Designing an antibody Fv against a bacterial TPM domain-containing protein

A lysine stands out at this site on a bacterial TPM domain-containing protein. It lies in a loop, next to an arginine, and the starting antibody meets the lysine with its heavy chain and the arginine with both chains.

Target sequence: MRQALLVLLVCLCLPSAADAQRLHKEKWYQEQWCSEHGGQAEVVLSDSTRADCITATHAVEHDFGPKWAEAIGQALYYSLQTGKRAGIVLILEDQRDRVYWLRLNSTIQHFKLPIDTWAIGAGAVN

Starting antibody: VH: EVQLVQSGAEVKKPGESLKISCKGSGYDFSSSSIGWVRQMPGKGLEWMGMISLLISVPYYSEKFKVQVTISADKSISTAYLQWSSLKASDTAMYYCAREYVYLGKYESYWGQGTLVTVSS VL: DIVMTQTPLSLSVTPGQPASISCRSSQSLLGSSGISALHWYLQKPGQSPQLLIYEASNRASGVPDRFSGSGSGTDFTLKISRVEAEDVGVYYCMQDYRVPITFGQGTKVEIK

Folding the sequences together gives this model.
Amino acid sequence: MRQALLVLLVCLCLPSAADAQRLHKEKWYQEQWCSEHGGQAEVVLSDSTRADCITATHAVEHDFGPKWAEAIGQALYYSLQTGKRAGIVLILEDQRDRVYWLRLNSTIQHFKLPIDTWAIGAGAVN
Amino acid sequence: EVQLVQSGAEVKKPGESLKISCKGSGYDFSSSSIGWVRQMPGKGLEWMGMISLLISVPYYSEKFKVQVTISADKSISTAYLQWSSLKASDTAMYYCAREYVYLGKYESYWGQGTLVTVSS
Amino acid sequence: DIVMTQTPLSLSVTPGQPASISCRSSQSLLGSSGISALHWYLQKPGQSPQLLIYEASNRASGVPDRFSGSGSGTDFTLKISRVEAEDVGVYYCMQDYRVPITFGQGTKVEIK
Repeated sequence: MRQALLVLLVCLCLPSAADAQRLHKEKWYQEQWCSEHGGQAEVVLSDSTRADCITATHAVEHDFGPKWAEAIGQALYYSLQTGKRAGIVLILEDQRDRVYWLRLNSTIQHFKLPIDTWAIGAGAVN
Repeated sequence: EVQLVQSGAEVKKPGESLKISCKGSGYDFSSSSIGWVRQMPGKGLEWMGMISLLISVPYYSEKFKVQVTISADKSISTAYLQWSSLKASDTAMYYCAREYVYLGKYESYWGQGTLVTVSS
Repeated sequence: DIVMTQTPLSLSVTPGQPASISCRSSQSLLGSSGISALHWYLQKPGQSPQLLIYEASNRASGVPDRFSGSGSGTDFTLKISRVEAEDVGVYYCMQDYRVPITFGQGTKVEIK
């Protein structure tokens, strides 16, 4: 009974919200998108943090779908640091990831957050 | 207080070079962007280009891409607009501007303008 | 490039009367956030341009409430509920949705 309960508790606790097996690393997606939008990737800011992509108009974070909520905070912070419009590129490698796209955009639209969004990856194809 | 102070008026002849300046103060110059706007006599505003000082990358309007050079010196908080060979058609008022957009806010600060007159 | 078209190009107004200026963009300025990257500037005679309205409908700091902006996407309007003598000058719409940043042609507002 206690070992079975411990195994169940460990199983329930072990699956962190860690990223699923990736088709490509975040940097692979970032380099393509950032280049296509005339930006510079991996920009070191004055506080020694690193913005994923800086374009003429946006400071842009690239994150995989499950990190959609974390991306909001990062995008707003780098917008504050750069005085550029906040952006998120959400990476959806699988059709199952589209739930994170919905969560991201419904949160942004409901609270009127000043963040522009893009979806990329195999799961972003309509 | 955010201020953009431009270099003084210039009177030049066709074919001469020119470099005008825009010095920023009251904010973190090195992590922002400075744009340049032309206004020909009696005409509207034309965006010429900008420099993102954070990454030291200039962006140009196609019309001005080969006409001017946009640069900056972060150590003295100064952006530049430069011609290698002026034409009479370059006679205009030139403004520098800083725009800052974040968290649903938009701030816009303009220099006083630099009048450039190019005549024989 | 995104072309910005203002109408009218000139407007003569009796003091105390309303004024309305339209701006149309050749492409949508609407971001996924629902925010339109459209701004209005006033250039008074002999002065640098000054921001009036940002992101279609927000008044800049210190701008009187007789100025209001509306619209989304491609069609935008600046309204002055009661024109005053200090409101004379040239009004520009501007987009910064994409580089190159572009301005409308300007609308000159005069007092009759």

Nothing here was assayed: all structures and effects on binding are a model's predictions. Numbering runs sequentially along each chain, without an antibody scheme. Antibody residues are marked heavy or light, and all others belong to the target. Each mutant is made from and compared with the working design, the best so far, which changes only where stated.

1. What does heavy Ser33Glu/Tyr59Met/Tyr102Leu do? Heavy Ser33 in CDR-H1 hydrogen-bonds to Lys84, heavy Tyr59 in CDR-H2 bonds to the Gly38 backbone and rests on Ala56, and heavy Tyr102 in CDR-H3 lies against Ser79 and Leu80. Result: Predicted binding is far weaker. No reliable pose emerges, and the loss cannot be assigned to any one mutation.

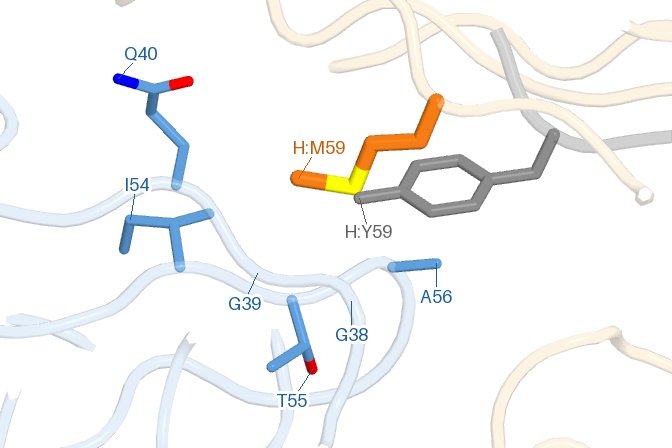
Heavy Tyr59Met is shown near Gly38 and Ala56, with the old side chain gray, the new one orange and target residues blue. Each close-up shows one of several predicted models, with close polar atoms joined by dashes; a bond that most other predictions lack is treated as absent in the text.

2. How does light Ile35Asn fare? This CDR-L1 isoleucine leans on Pro114. Result: Predicted affinity is about the same. The asparagine finds no lasting partner, and light Ser33 loses its packing against Pro114 and Ile115, which suggests that these nonpolar contacts contribute little.

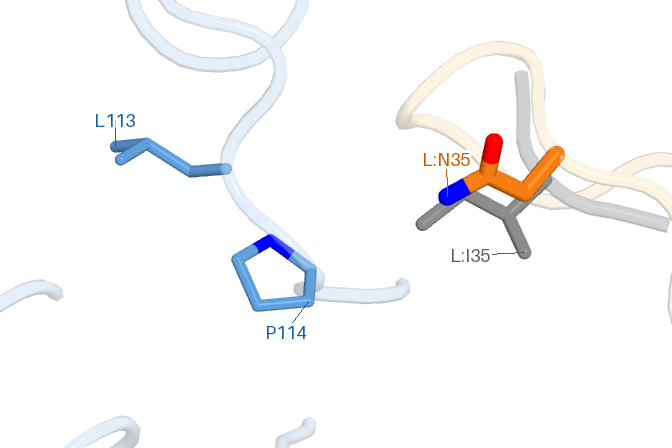
Light Ile35Asn is shown with Leu113 and Pro114.

3. What follows from heavy Met50Val? The methionine, in CDR-H2, only grazes Ala56 and Lys84. Result: Predicted affinity falls. The complex cannot be modelled with confidence, and such faint original contacts do not explain the drop.

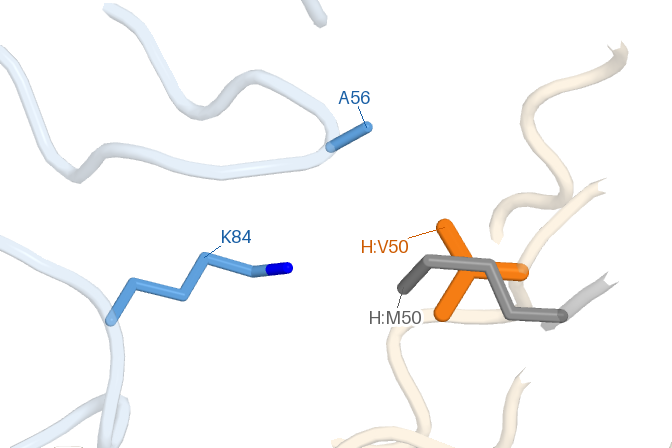
Heavy Met50Val is shown with Ala56 and Lys84.

4. What is the effect of light Ser33Met? This CDR-L1 serine sits against Pro114 and Ile115. Result: The mutation is expected to reduce affinity greatly. There is no dependable pose to inspect, but methionine may be too long for the space the serine occupies.

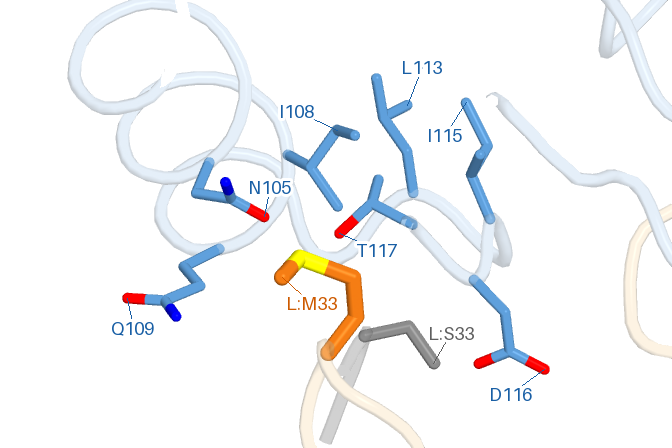
Light Ser33Met is shown among Ile108, Leu113, Ile115 and Asp116.

5. What happens with heavy Tyr102Asn? The tyrosine covers Ser79 and Leu80 on a target helix. Result: The change is predicted to be harmless, with no clear gain. Asparagine only brushes Leu80, but neighboring heavy Leu103 now packs there, perhaps making up for the missing ring.

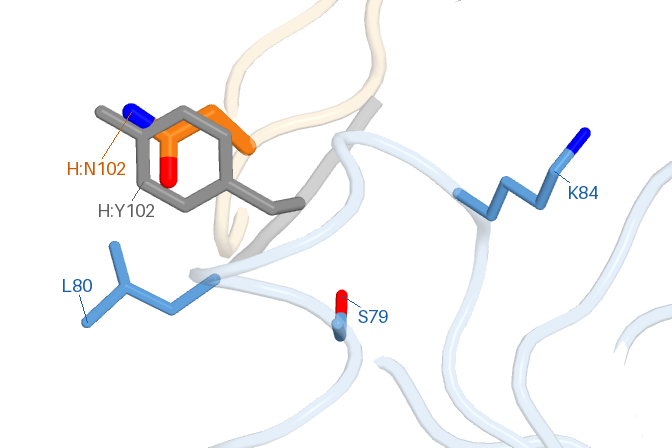
Heavy Tyr102Asn is shown with Ser79, Leu80 and Lys84.

6. How does heavy Ser31Asp compare? The serine, in CDR-H1, makes glancing contact with Gln81 and Thr82. Result: Predicted binding is weaker. The pose is uncertain, so the cause is too, though a charge at this edge may lose water without finding a partner.

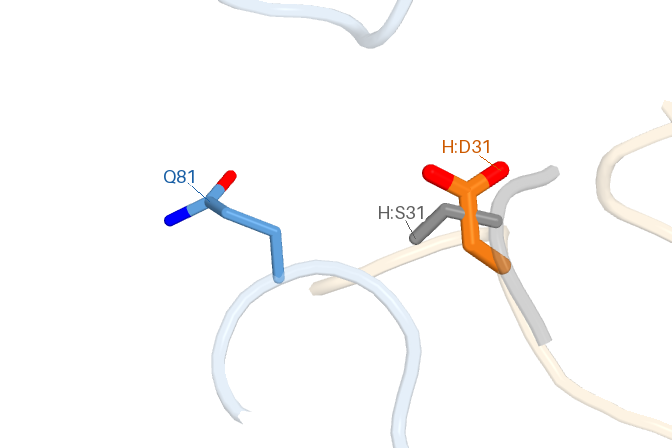
Heavy Ser31Asp is shown beside Gln81.

7. What does heavy Tyr100Arg change? This CDR-H3 tyrosine hydrogen-bonds to the Leu80 backbone and lies over Gly83. Result: Predicted affinity holds roughly steady. The Leu80 bond goes, as does a backbone bond between heavy Val101 and Lys84. Arginine still covers Gly83, so its long side chain may stand in for the ring.

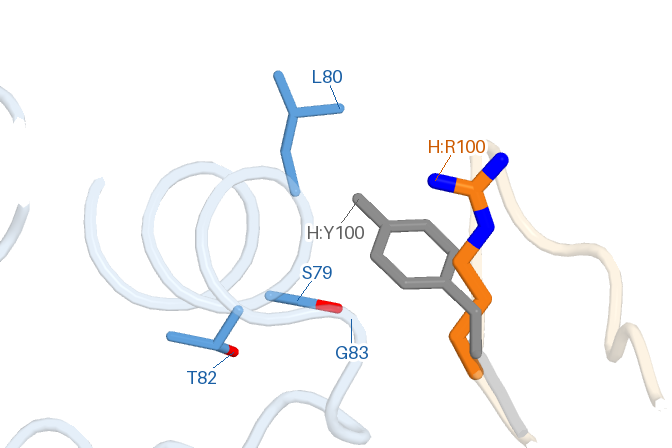
Heavy Tyr100Arg is shown with Leu80, Thr82 and Gly83.

8. What comes of heavy Leu54Val? The leucine, in CDR-H2, contacts Val43, Leu45 and Thr82. Result: Predicted affinity rises, and this mutant becomes the working design. Valine keeps only the Thr82 contact, so added packing cannot explain the gain. The shorter side chain may let the loop settle with less strain.

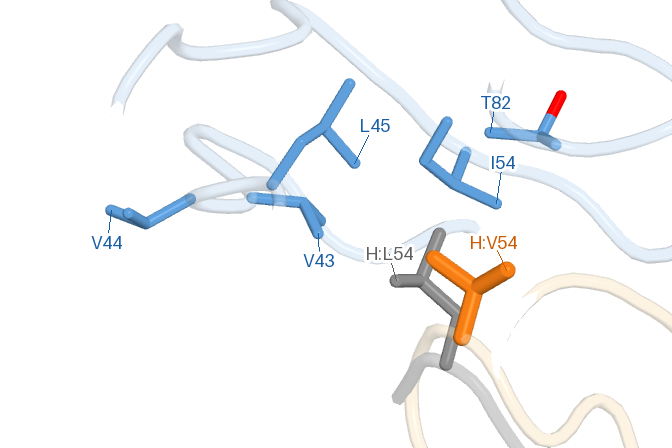
Heavy Leu54Val is shown with Val43, Leu45 and Thr82.

9. What do heavy Ile55Thr/Val57Lys and light Arg98Gln do together? In CDR-H2, heavy Ile55 rests on Gln40, Val43 and Ile54, while heavy Val57 skims Gln40. Light Arg98 in CDR-L3 just reaches Thr57. Result: Predicted binding is stronger, and all three mutations join the working design. Threonine keeps the isoleucine's contacts, lysine hydrogen-bonds to the Gly38 backbone, and glutamine stays marginal. Heavy Val101 gains packing against Lys84, while heavy Tyr100 loses its Leu80 bond and heavy Tyr102 leaves Ser79. The new hydrogen bond may help, but no mutant isolates it.

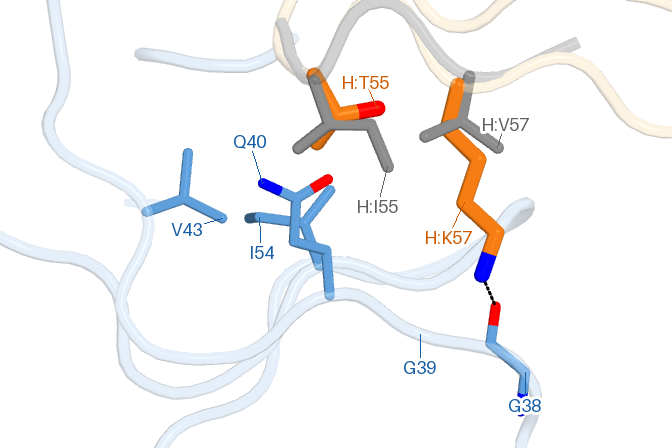
Heavy Ile55Thr/Val57Lys is shown with Gly38, Gln40, Val43 and Ile54.

10. How do heavy Val101Leu/Gly104Trp and light Ser33Met fare? In CDR-H3, heavy Val101 pairs backbones with Gly83 and contacts Lys84 and Arg85, while heavy Gly104 grazes Pro114. Light Ser33 by now bonds to Asp116 as well as touching Pro114 and Ile115. Result: Predicted affinity falls sharply. Leucine loses the Lys84 packing, tryptophan bonds to the Lys112 backbone and covers Leu113 and Pro114, and methionine moves to Ile108 and Lys112. Despite other gains in CDR-H3, hydrogen bonds from heavy Ser52 to Lys84 and light Ser32 to Thr117 disappear. The methionine, predicted to be harmful alone in mutant 4, is a likely contributor.

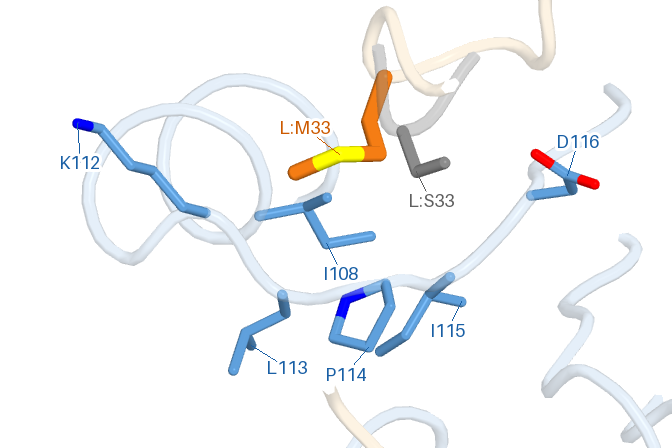
Light Ser33Met is shown with Ile108, Lys112, Pro114 and Asp116.

11. What does light Gly31Ala do? This CDR-L1 glycine scarcely meets Asp116. Result: Predicted binding is essentially unchanged. Alanine is just as peripheral. Light Ser32 loses its backbone bond to Asp116 and light Ser33 its packing, so the loop seems to tolerate small adjustments.

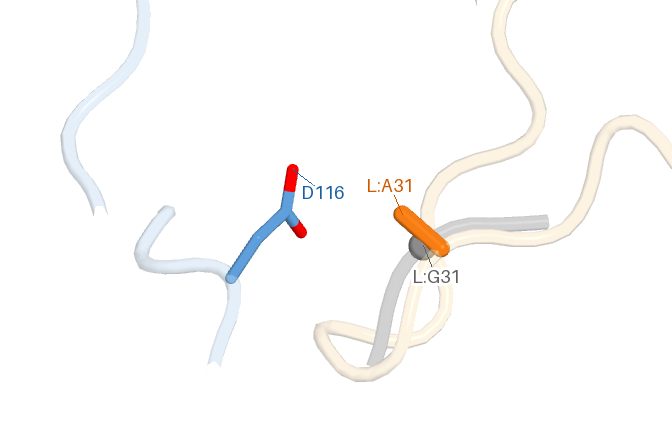
Light Gly31Ala is shown beside Asp116.

12. What follows from heavy Val54Asn/Thr55His with light Ser32Asp? Heavy Val54 touches Thr82, and heavy Thr55 touches Gln40, Val43 and Ile54. Light Ser32 bonds through its backbone to Asp116, and also to the backbone and side chain of Thr117. Result: Predicted binding is much weaker. The asparagine and histidine add bonds to the Thr82 and Ile54 backbones, respectively, but aspartate trades the serine's network for a backbone bond to Gln109. Arg85 gains a salt bridge to light Glu55 and loses its bond to the light Asp96 backbone. Repulsion between the new aspartate and Asp116 is plausible, though not tested alone.

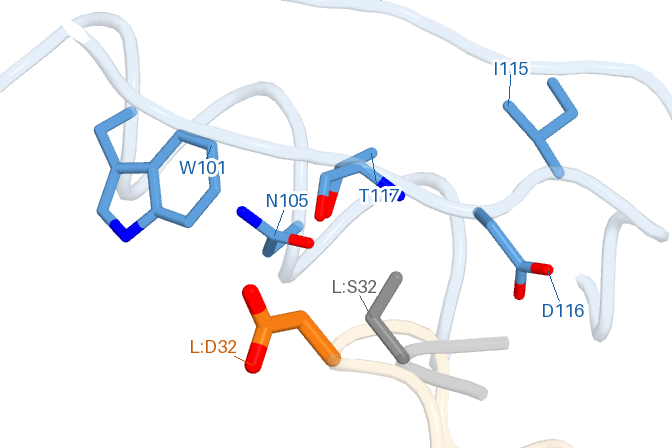
Light Ser32Asp is shown with Trp101, Asp116 and Thr117.

13. What is the effect of light Ile101Phe? This CDR-L3 isoleucine has no consistent contact with the target. Result: The mutation is expected to enhance affinity and enters the working design. Phenylalanine packs against Thr57, and heavy Tyr100 regains its Leu80 bond. The ring probably fills a gap that isoleucine cannot span.

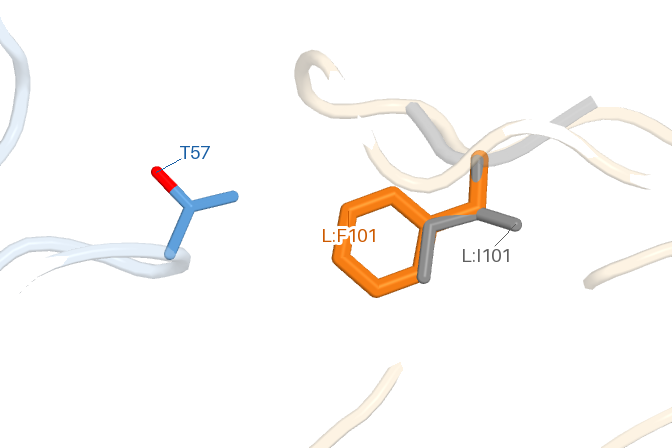
Light Ile101Phe is shown beside Thr57.

14. What happens with heavy Ser52Asn and light Ser32Asp/Val99Trp? Heavy Ser52 in CDR-H2 bonds to Lys84, light Ser32 holds Asp116 and Thr117, and light Val99 in CDR-L3 rests on Ala56. Result: The combination is predicted to be very harmful. No trustworthy pose is available. Each replacement is larger than the original, so crowding is possible, but their effects cannot be separated.

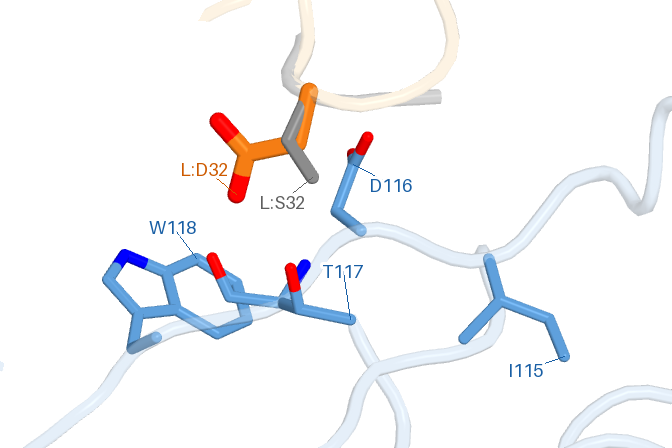
Light Ser32Asp is shown near Asp116 and Thr117, with the mutant laid onto the earlier design's pose.

15. How do heavy Ser33Gly/Tyr102Leu and light Ser33Thr compare? Heavy Ser33 bonds to Lys84, heavy Tyr102 contacts Leu80, and light Ser33 engages Pro114, Ile115 and Asp116. Result: Predicted affinity falls. Glycine loses the Lys84 bond, leucine hardly reaches Leu80, and threonine shifts to Ile108. Elsewhere, heavy Ser32 and heavy Val54 gain contacts, while heavy Tyr100, light Ile35 and light Val99 lose some. Since heavy Tyr102 was replaceable in mutant 5, the serine mutations are the likelier causes.

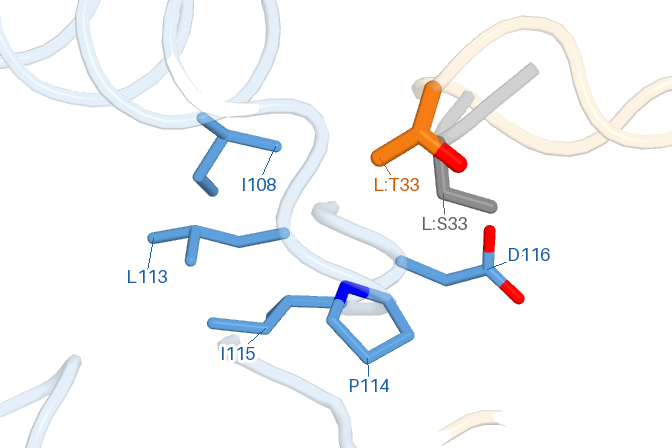
Light Ser33Thr is shown with Ile108, Pro114, Ile115 and Asp116.

16. What comes of heavy Ser31Ile with light Ser32Arg/Glu55Asp? Heavy Ser31 skims Gln81, Thr82 and Gly83, light Ser32 bonds to Asp116 and Thr117, and light Glu55 in CDR-L2 grazes Arg85. Result: Predicted binding is weaker. Isoleucine packs against Thr82, aspartate forms a salt bridge with Arg85, and arginine reaches target Trp101 while keeping the Asp116 bond. However, the Thr117 bonds vanish, as do those from heavy Tyr100 to Leu80 and from the light Asp96 backbone to Arg85. These losses may outweigh the gains.

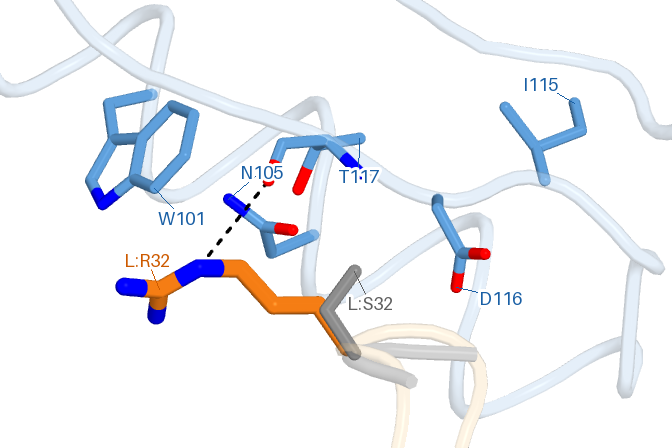
Light Ser32Arg is shown with Trp101, Asp116 and Thr117.

17. What does heavy Tyr59Arg do? The tyrosine now bonds to the backbones of Gly38 and Ala56 and lies against Ala56. Result: Predicted affinity falls steeply. The pose shifts, with arginine contacting Glu36 and bonding to its backbone, while heavy Tyr102 leaves Leu80 and light Val99 leaves Ala56. Tyrosine's rigid ring and hydroxyl probably help position the whole antibody.

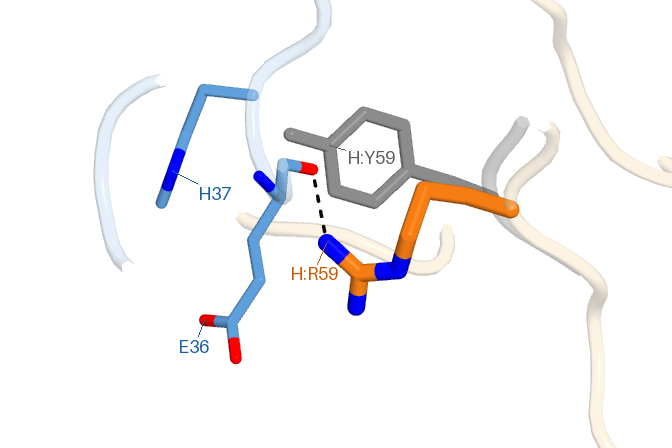
Heavy Tyr59Arg is shown near Glu36 and His37, with the old binder laid onto the new pose.

The best design of the series is mutant 13, which carries heavy Leu54Val/Ile55Thr/Val57Lys and light Arg98Gln/Ile101Phe. Its predicted binding is far stronger than the starting antibody's, and its interface is modelled with confidence.

Final antibody: VH: EVQLVQSGAEVKKPGESLKISCKGSGYDFSSSSIGWVRQMPGKGLEWMGMISLVTSKPYYSEKFKVQVTISADKSISTAYLQWSSLKASDTAMYYCAREYVYLGKYESYWGQGTLVTVSS VL: DIVMTQTPLSLSVTPGQPASISCRSSQSLLGSSGISALHWYLQKPGQSPQLLIYEASNRASGVPDRFSGSGSGTDFTLKISRVEAEDVGVYYCMQDYQVPFTFGQGTKVEIK

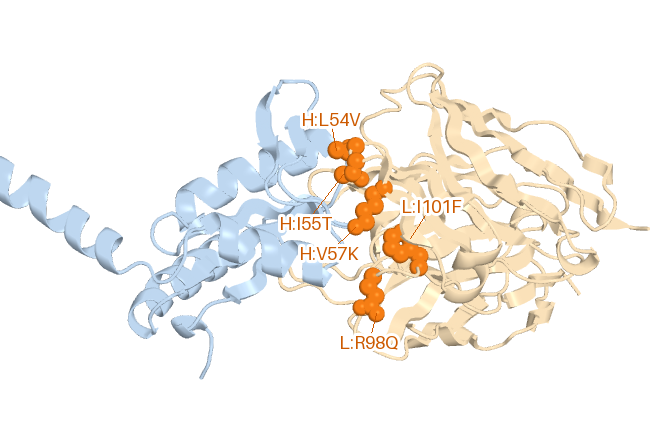
The whole final complex is shown with the target pale blue, the binder pale orange and the side chains that differ from the start as orange spheres.

What does this target want from a binder? The predictions favor small hydroxyl side chains at its polar patches: heavy Ser33 and heavy Ser52 at Lys84, and light Ser32 and light Ser33 along Asp116 and Thr117. They also favor tyrosine at heavy 59, bridging Gly38 and Ala56, and methionine over valine at heavy 50. The best model keeps heavy Val101 paired with the Gly83 and Lys84 backbone, and acidic light Asp96 against Arg85, although neither is varied alone.

Predicted affinity benefits from a compact valine at heavy 54 and an aromatic ring at light 101, and from threonine at heavy 55, lysine at heavy 57 and glutamine at light 98 as a set. Heavy 100, heavy 102, light 31 and light 35 each tolerate the single substitution tried. The predictions argue against a long side chain at light 33, aspartate at heavy 31 and arginine at heavy 59, and, on the evidence of combinations only, against charge at light 32. In these models, extra contacts do not rescue a mutant that disrupts the serines' side-chain hydrogen bonds.